Side chain replacements in a minibinder against a fungal N-terminal domain-containing protein

A tyrosine on one of the target's helices marked this binding site, offering both a ring to pack against and a hydroxyl for hydrogen bonding. The target was a fungal N-terminal domain-containing protein from Gammaproteobacteria, possibly a single domain of it, and the binder was a 65-residue helical miniprotein. All structures and outcomes here were computed predictions, with no experimental check.

Target sequence: MSKIINLGCSVSDVHRRYAEIHGALFGLTSYRMILYALKGKTSSLYSDYELRLNTLQDELTGLVEQINRVDEDDLPLRNAAKLQQTLIDYTQTLNRAISQLRSICGHLNNNEEDYRSTNESGQPTFNQDKVDYDYTIRELERIGTKLNKLFSTY

Starting binder: MSFFEQREILKKEVVEEYRKKGLTKEQLKKLDKPFMIIELHSKNIEQFKEGAELVKKAMEEVYFN

Modelled complex:
């Protein structure tokens, strides 16, 4: 099996694992979570999500490096450069989505003391992270459609 | 009215309700994270309203036991 197909499968696996975390974060609200948040005691849950998302980002960084090193002999004759570049774009966009979701978890995890001063324009707010995340997810879907089409012609 | 607009109105109403019950500015700020949580988990205004009722229940438990 070609190296580029194997790398595509690896990226897809990271996406699946990310999607499980996304689903959990946007799932059911529980009274216990709300009560803990009110008392400032949600750090263990969102810290676990942050750690898992960070691991996925490390994997994607390594995958981008591997995709960049794919030999021309391992690429399909048609659209070889386009396929490679599109997989890179997808992987980097996925990494950005994960980074934004990790930042959202950070907002939910932070103690109130971390926000006692006014927000600086250099760090995104919770609302800004959500807006950016929604945009990045749409871009990820667009690139994923393009990538699927390129692989189907391989 | 949009989901965003209805959500923000409801948040303000809850904050005002507890301000009138005598909570300090510092105590009212504690609502930020509960609101962020129900905002993240809610897909529509009905789910957000359900979340807001849980937030009020938690406020009663913590401050008015």
């Amino acid at each position: 099996m070609s190296k580029i197909i194997n790398l595509g499968c690896s990226v897809s696996d990271v996406h699946r694992r990310y999607a499980e975390i996304h689903g959990a974060l946007f799932g059911l609200t529980s009274y216990r979570m709300i009560l803990y948040a009110l008392k400032g005691k949600t750090s263990s849950l969102y810290s676990d999500y942050e750690l898992r998302l960070n691991t996925l980002q490390d994997e994607l960084t390594g995958l981008v490096e591997q995709i960049n090193r794919v030999d021309e002999d391992d690429l399909p004759l048609r659209n070889a450069a386009k396929l490679q570049q599109t997989l890179i774009d997808y992987t980097q966009t996925l990494n950005r989505a994960i980074s934004q979701l990790r930042s959202i978890c950070g907002h939910l995890n932070n103690n109130e003391e971390d926000y006692r001063s006014t927000n600086e324009s250099g760090q995104p707010t919770f609302n800004q992270d959500k807006v950016d995340y929604d945009y990045t997810i749409r871009e990820l879907e667009r690139i994923g459609t393009k990538l699927n089409k390129l692989f189907s012609t391989y | 009215m949009s989901f965003f607009e209805q959500r923000e109105i409801l948040k303000k109403e809850v904050v005002e309700e507890y301000r009138k019950k005598g909570l300090t500015k510092e105590q009212l700020k504690k609502l930020d994270k509960p609101f962020m949580i129900i905002e993240l988990h809610s897909k529509n205004i009905e789910q957000f309203k359900e979340g807001a009722e849980l937030v009020k229940k938690a406020m009663e438990e913590v401050y008015f036991n």

Initially, binder helix 3 lay along target Tyr31, Ile34, Leu35 and Leu38, while helix 2 reached target Phe26, Ile104, Leu108 and Phe126. Each variant made one replacement in the template, meaning the best binder so far, and was compared with it. Only improvements were carried forward.

Lys57Val replaced a helix 3 lysine that rested against target Tyr31. Predicted affinity hardly moved. Valine met the same ring, suggesting that this contact did not need a positive charge.

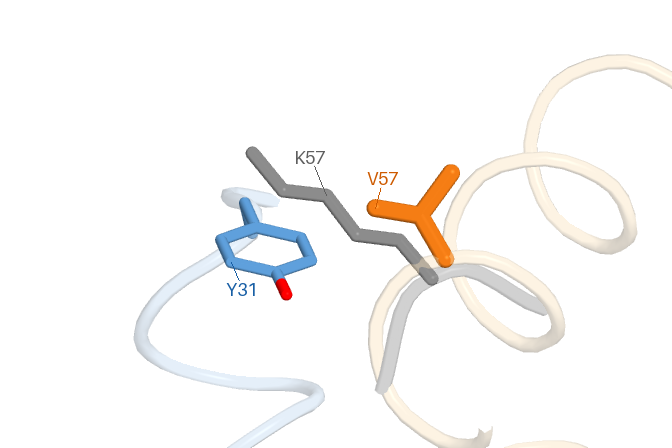
Lys57Val beside target Tyr31, with the old side chain in gray, the new one in orange and the target in blue. These views use one predicted model apiece and draw its polar contacts as dashes; the text goes by what most predictions agree on, which may be fewer bonds.

Leu40Met changed a helix 2 leucine seated among target Phe26, Ile104 and Phe126. The modelled interaction got weaker. Methionine kept those partners and added target Leu25 and Leu108, so leucine's compact, less flexible shape may have mattered more than extra reach.

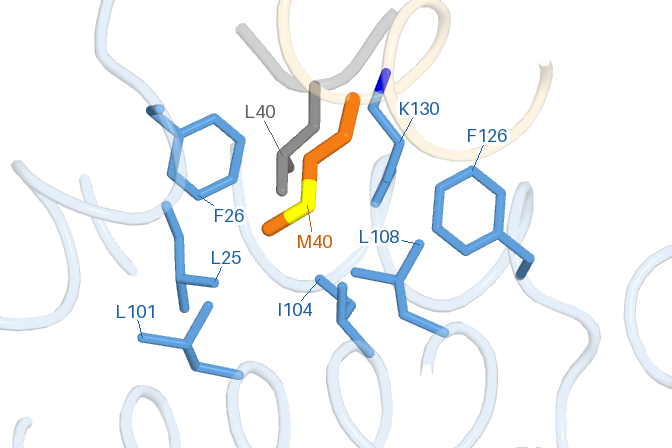
Leu40Met among target Leu25, Phe26, Ile104, Leu108 and Phe126.

His41Phe exchanged a helix 2 histidine that hydrogen bonded to the backbone of target Leu25, Gly27 and Leu28 and touched Thr29 and Met33. In silico, the variant matched the template. Phenylalanine lay against target Leu25, Phe26 and Thr29, and this packing perhaps offset the lost hydrogen bonds.

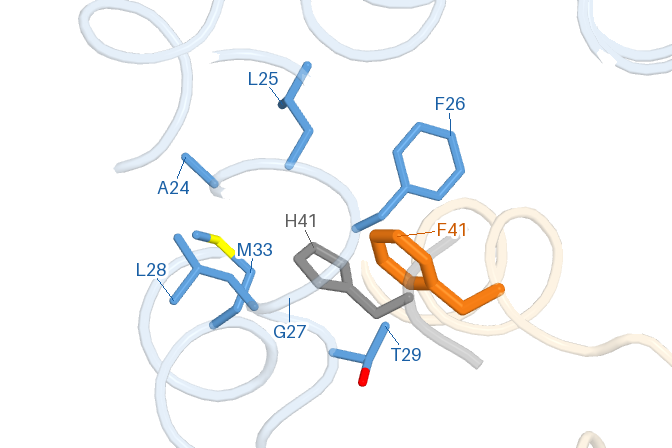
His41Phe with target Ala24 through Thr29 and Met33.

Val55Lys put lysine where a helix 3 valine contacted target Ile34. Predicted affinity decreased. Lysine still reached Ile34, but binder Leu54 came away from target Tyr31. A long, charged side chain probably suited this nonpolar patch poorly.

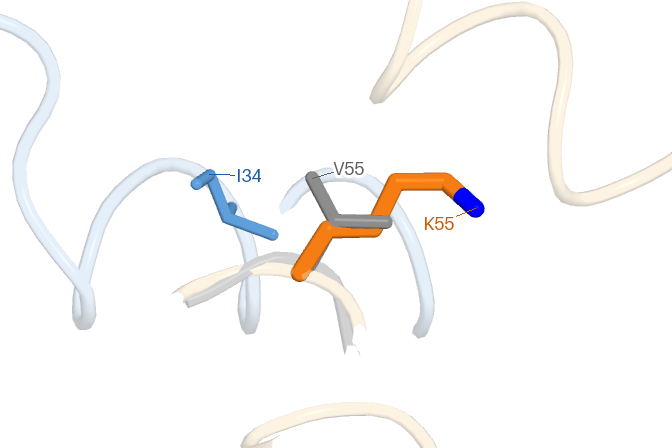
Val55Lys next to target Ile34.

His41Arg returned to the histidine bonded to the backbone of target Leu25, Gly27 and Leu28. This variant outperformed the template in silico and took its place. Arginine kept those bonds and added one to the backbone of target Ala24, plausibly because its guanidinium group can donate to several carbonyls. Binder Phe4 and Glu8 also met target Tyr115, and binder Lys11 formed a salt bridge with target Glu113, so the benefit may not have been purely local.

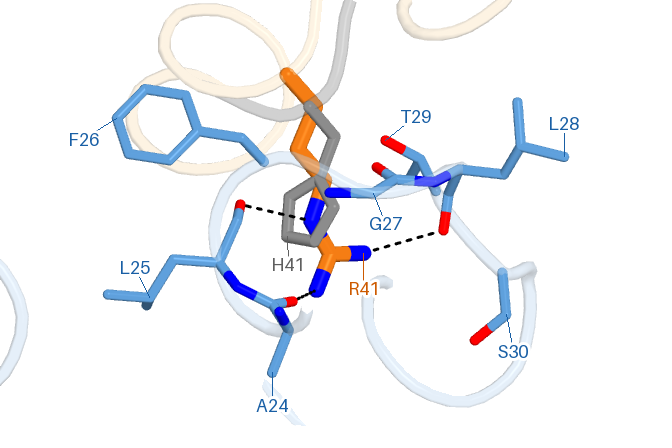
His41Arg alongside target Ala24 through Ser30.

Phe4Leu altered the helix 1 phenylalanine now leaning on target Tyr115. Modelled binding stayed about level. Leucine also touched the tyrosine, so an aromatic ring seemed dispensable there.

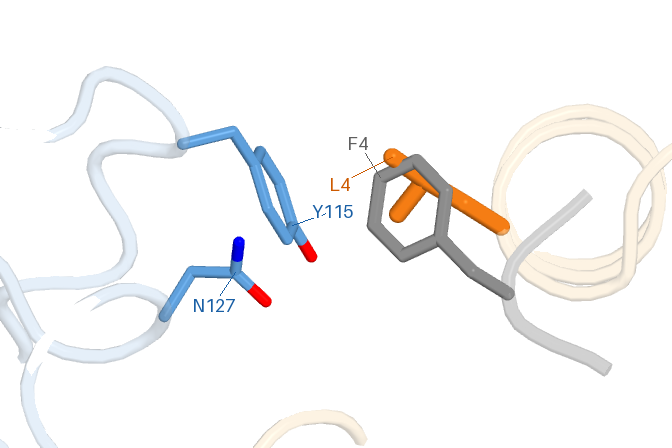
Phe4Leu with target Tyr115 and Asn127.

Glu39Ser swapped a helix 2 glutamate that formed a salt bridge with target Lys130 and sat near target Glu113. There was little change in predicted affinity. Serine only grazed target Phe126 and Lys130, and losing an attraction and a repulsion together may have balanced out.

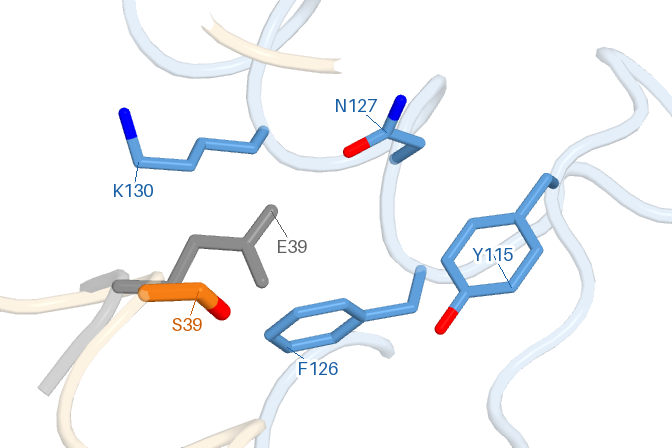
Glu39Ser with target Tyr115, Phe126, Asn127 and Lys130.

Met36Leu replaced a helix 2 methionine that contacted target His107, Leu108, Phe126 and the stretch from Asn111 to Glu113. The modelled interaction became far weaker. Leucine merely brushed target Glu113, and binder Phe4 and Glu8 lost target Tyr115. Methionine's longer, unbranched chain likely reached a surface that leucine could not.

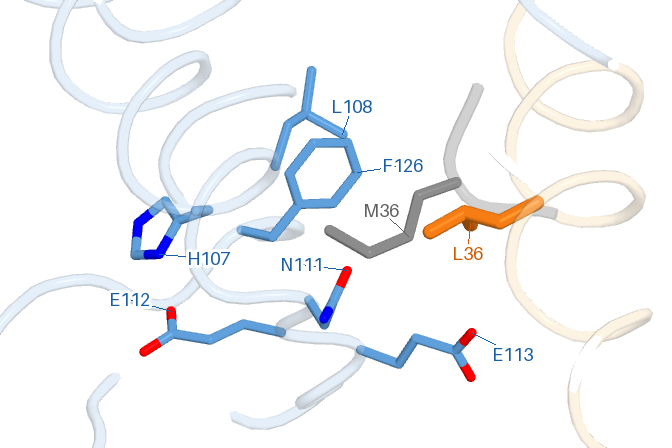
Met36Leu with target His107, Leu108, Glu113 and Phe126.

Arg41Gly removed the side chain bonded to the backbone of target Ala24, Leu25, Gly27 and Leu28. This was predicted to impair binding. Glycine made only faint contact with target Phe26, the binder shifted, and helix 1 lost contacts with target Glu113 and Tyr115. Both the missing side chain and glycine's tendency to loosen helices could have contributed.

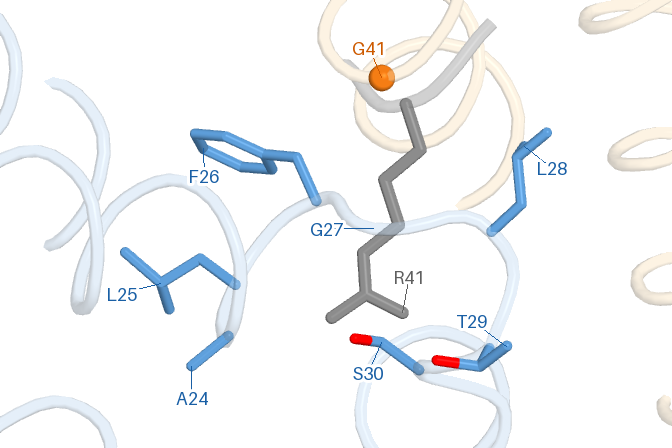
Arg41Gly beside target Ala24 through Ser30.

Asp32Asn neutralized a helix 2 aspartate lying close to target Glu113. Predicted affinity increased, and Asn32 joined Arg41 in the template. Asparagine made just a glancing contact with target Asn111, so relief of repulsion between the two acids was the likeliest explanation.

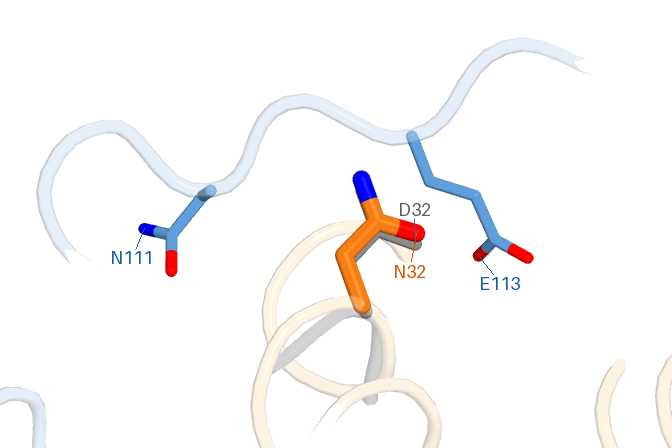
Asp32Asn near target Asn111 and Glu113.

Met59Leu changed a helix 3 methionine that lay against target Leu38. The computed interaction was essentially unchanged. Leucine preserved the contact, apparently supplying comparable nonpolar surface.

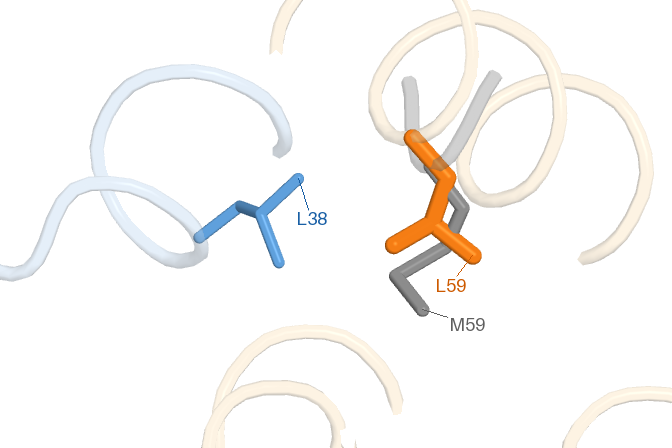
Met59Leu beside target Leu38.

Met59Val tried a shorter side chain in place of the same methionine on target Leu38. The variant ran about even with the template in silico. Valine held the contact, and binder Tyr63 also reached Leu38, suggesting that this spot accommodated several hydrophobic shapes.

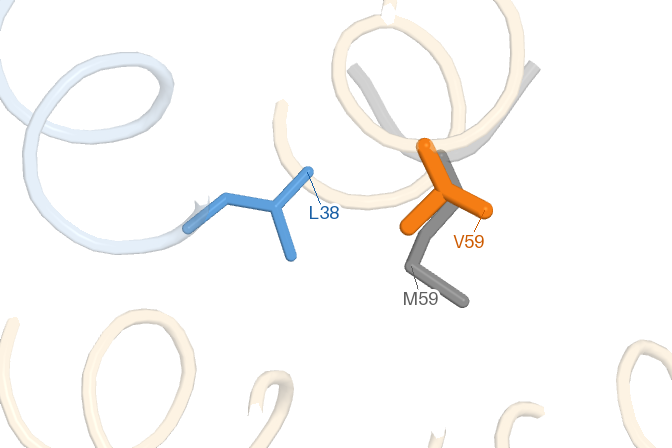
Met59Val beside target Leu38.

Leu40Tyr introduced a ring where leucine now touched target Phe26, Ile104, Leu108, Phe126 and Lys130. Predicted affinity fell sharply. Tyrosine gained a hydrogen bond involving backbone with target Lys130 but lost Ile104 and Leu108, and binder Glu39 lost its salt bridge. As with methionine, the pocket seemed to prefer leucine's shape, and the bulky ring probably could not settle as deeply.

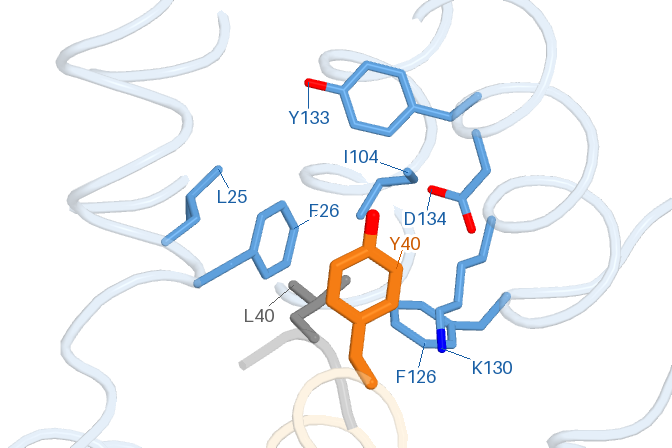
Leu40Tyr with target Phe26, Ile104, Phe126 and Lys130.

Pro34Lys exchanged a helix 2 proline nestled against target Ala37 and Leu38. The variant underperformed badly in silico. The binder could no longer be placed reliably, so no new contacts could be read. A long, charged residue may simply not have fitted this close nonpolar junction.

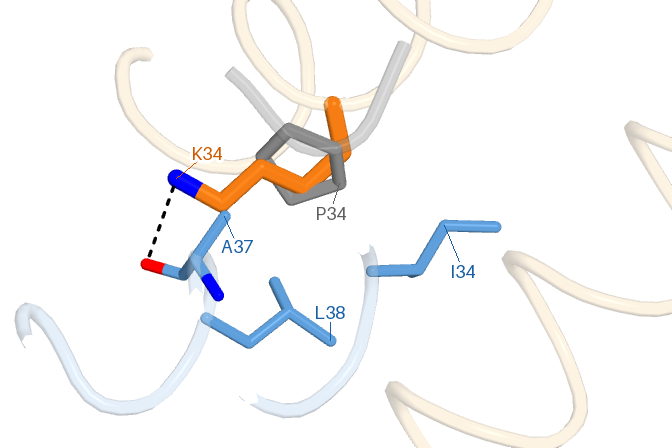
Pro34Lys with target Ile34, Ala37 and Leu38.

Ile38Gly removed a helix 2 side chain that touched target Ile34. The interaction weakened in the model. Glycine had no consistent partner, and the salt bridge from binder Glu39 to target Lys130 disappeared. Lost hydrophobic cover and a more flexible helix were both plausible causes.

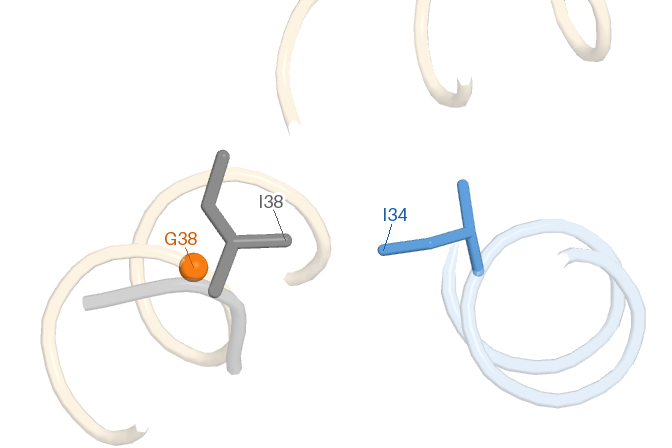
Ile38Gly near target Ile34.

Arg41Thr shortened the arginine, which in the Asn32 template only rested on target Thr29, without its earlier backbone bonds. Predicted binding held steady. Threonine contacted target Phe26, Gly27 and Thr29, implying that a long, positive side chain was unnecessary in this background.

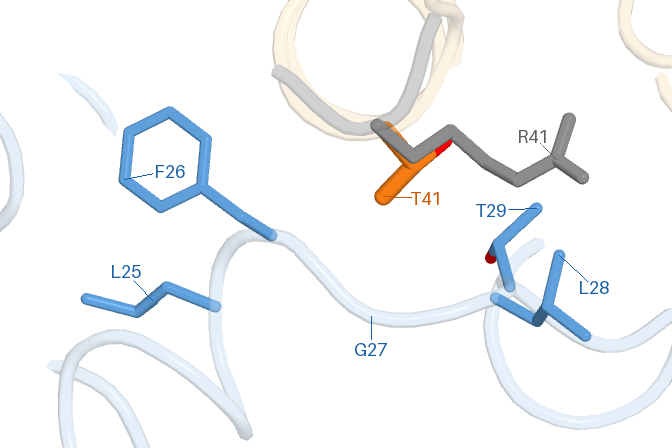
Arg41Thr alongside target Leu25 through Thr29.

Glu61Val replaced a helix 3 glutamate that hydrogen bonded to target Tyr31 and lay against Leu35. The replacement was predicted to impair binding. Valine scarcely reached Tyr31, and its side chain cannot accept a hydrogen bond, which probably accounted for the decline.

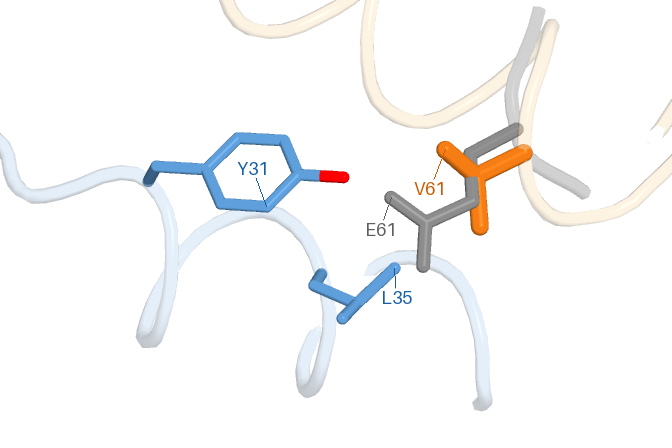
Glu61Val with target Tyr31 and Leu35.

Ala58Met enlarged a helix 3 alanine facing target Tyr31 and Leu35. A large drop in predicted affinity followed. Methionine additionally touched target Ile34 and Leu38, but binder Lys57 lost target Tyr31 and binder Glu61 lost target Leu35. The added bulk likely wedged the helices apart.

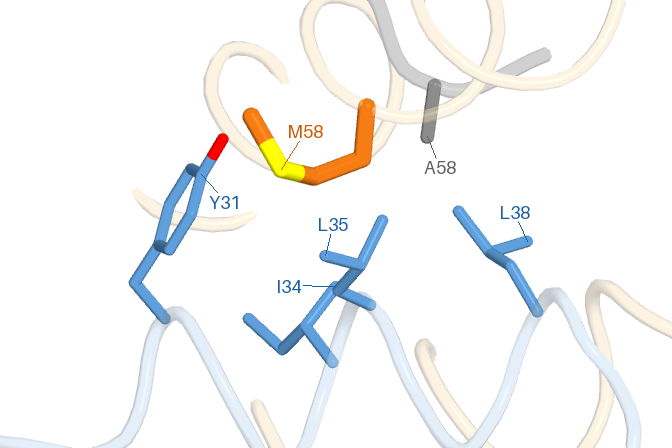
Ala58Met among target Tyr31, Ile34, Leu35 and Leu38.

Arg41Ser put a small polar residue in place of the arginine resting on target Thr29. The modelled interaction got stronger, and this variant became the template. Serine kept that contact and binder Asn32 reached target Tyr115, although binder Lys33 lost contacts with target Ala37, Thr42 and Leu108. These changes did not clearly explain the gain.

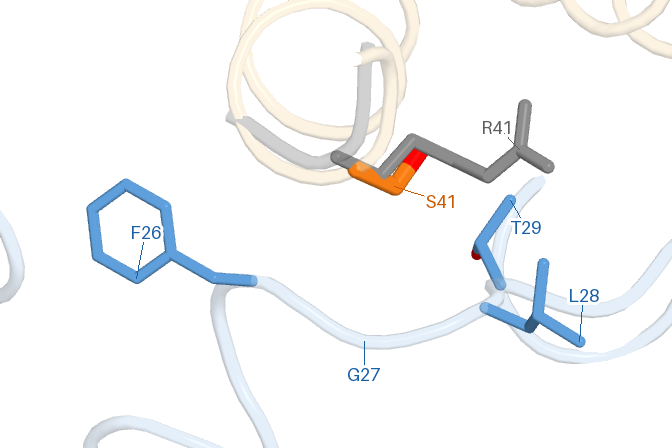
Arg41Ser beside target Phe26 through Thr29.

That variant was the best overall, differing from the start by Asp32Asn and His41Ser. It far outperformed the starting binder in silico, and its interface was predicted with confidence.

Final binder: MSFFEQREILKKEVVEEYRKKGLTKEQLKKLNKPFMIIELSSKNIEQFKEGAELVKKAMEEVYFN

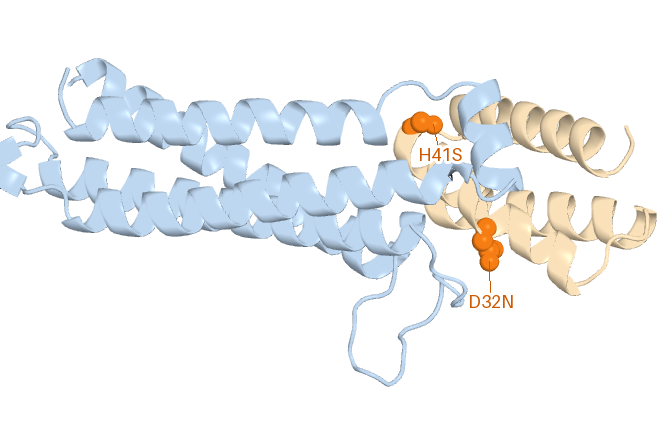
The final complex, with the target in pale blue, the binder in pale orange and the side chains changed by Asp32Asn and His41Ser as orange spheres.

Overall, the predictions favored closely fitted hydrophobic side chains on binder helix 2. That meant leucine at 40 against target Phe26, Ile104 and Phe126, methionine at 36 against target His107 and Leu108, proline at 34 against target Ala37 and Leu38, and isoleucine at 38 against target Ile34. On helix 3, they favored nonpolar Val55, small Ala58, and Glu61 as a hydrogen bond partner for target Tyr31. Binder position 32 did better with a neutral amide than an acid, and position 41 accepted varied side chains but did best with serine alongside Asn32. Binder positions 4, 39, 57 and 59 tolerated the replacements tried.

The binder changes to avoid, by these predictions, were extra bulk at 40 or 58, leucine at 36, lysine at 34 or 55, glycine at 38 or 41, and valine at 61. A side chain that touched more of the target was often no better in the model than one that already fitted.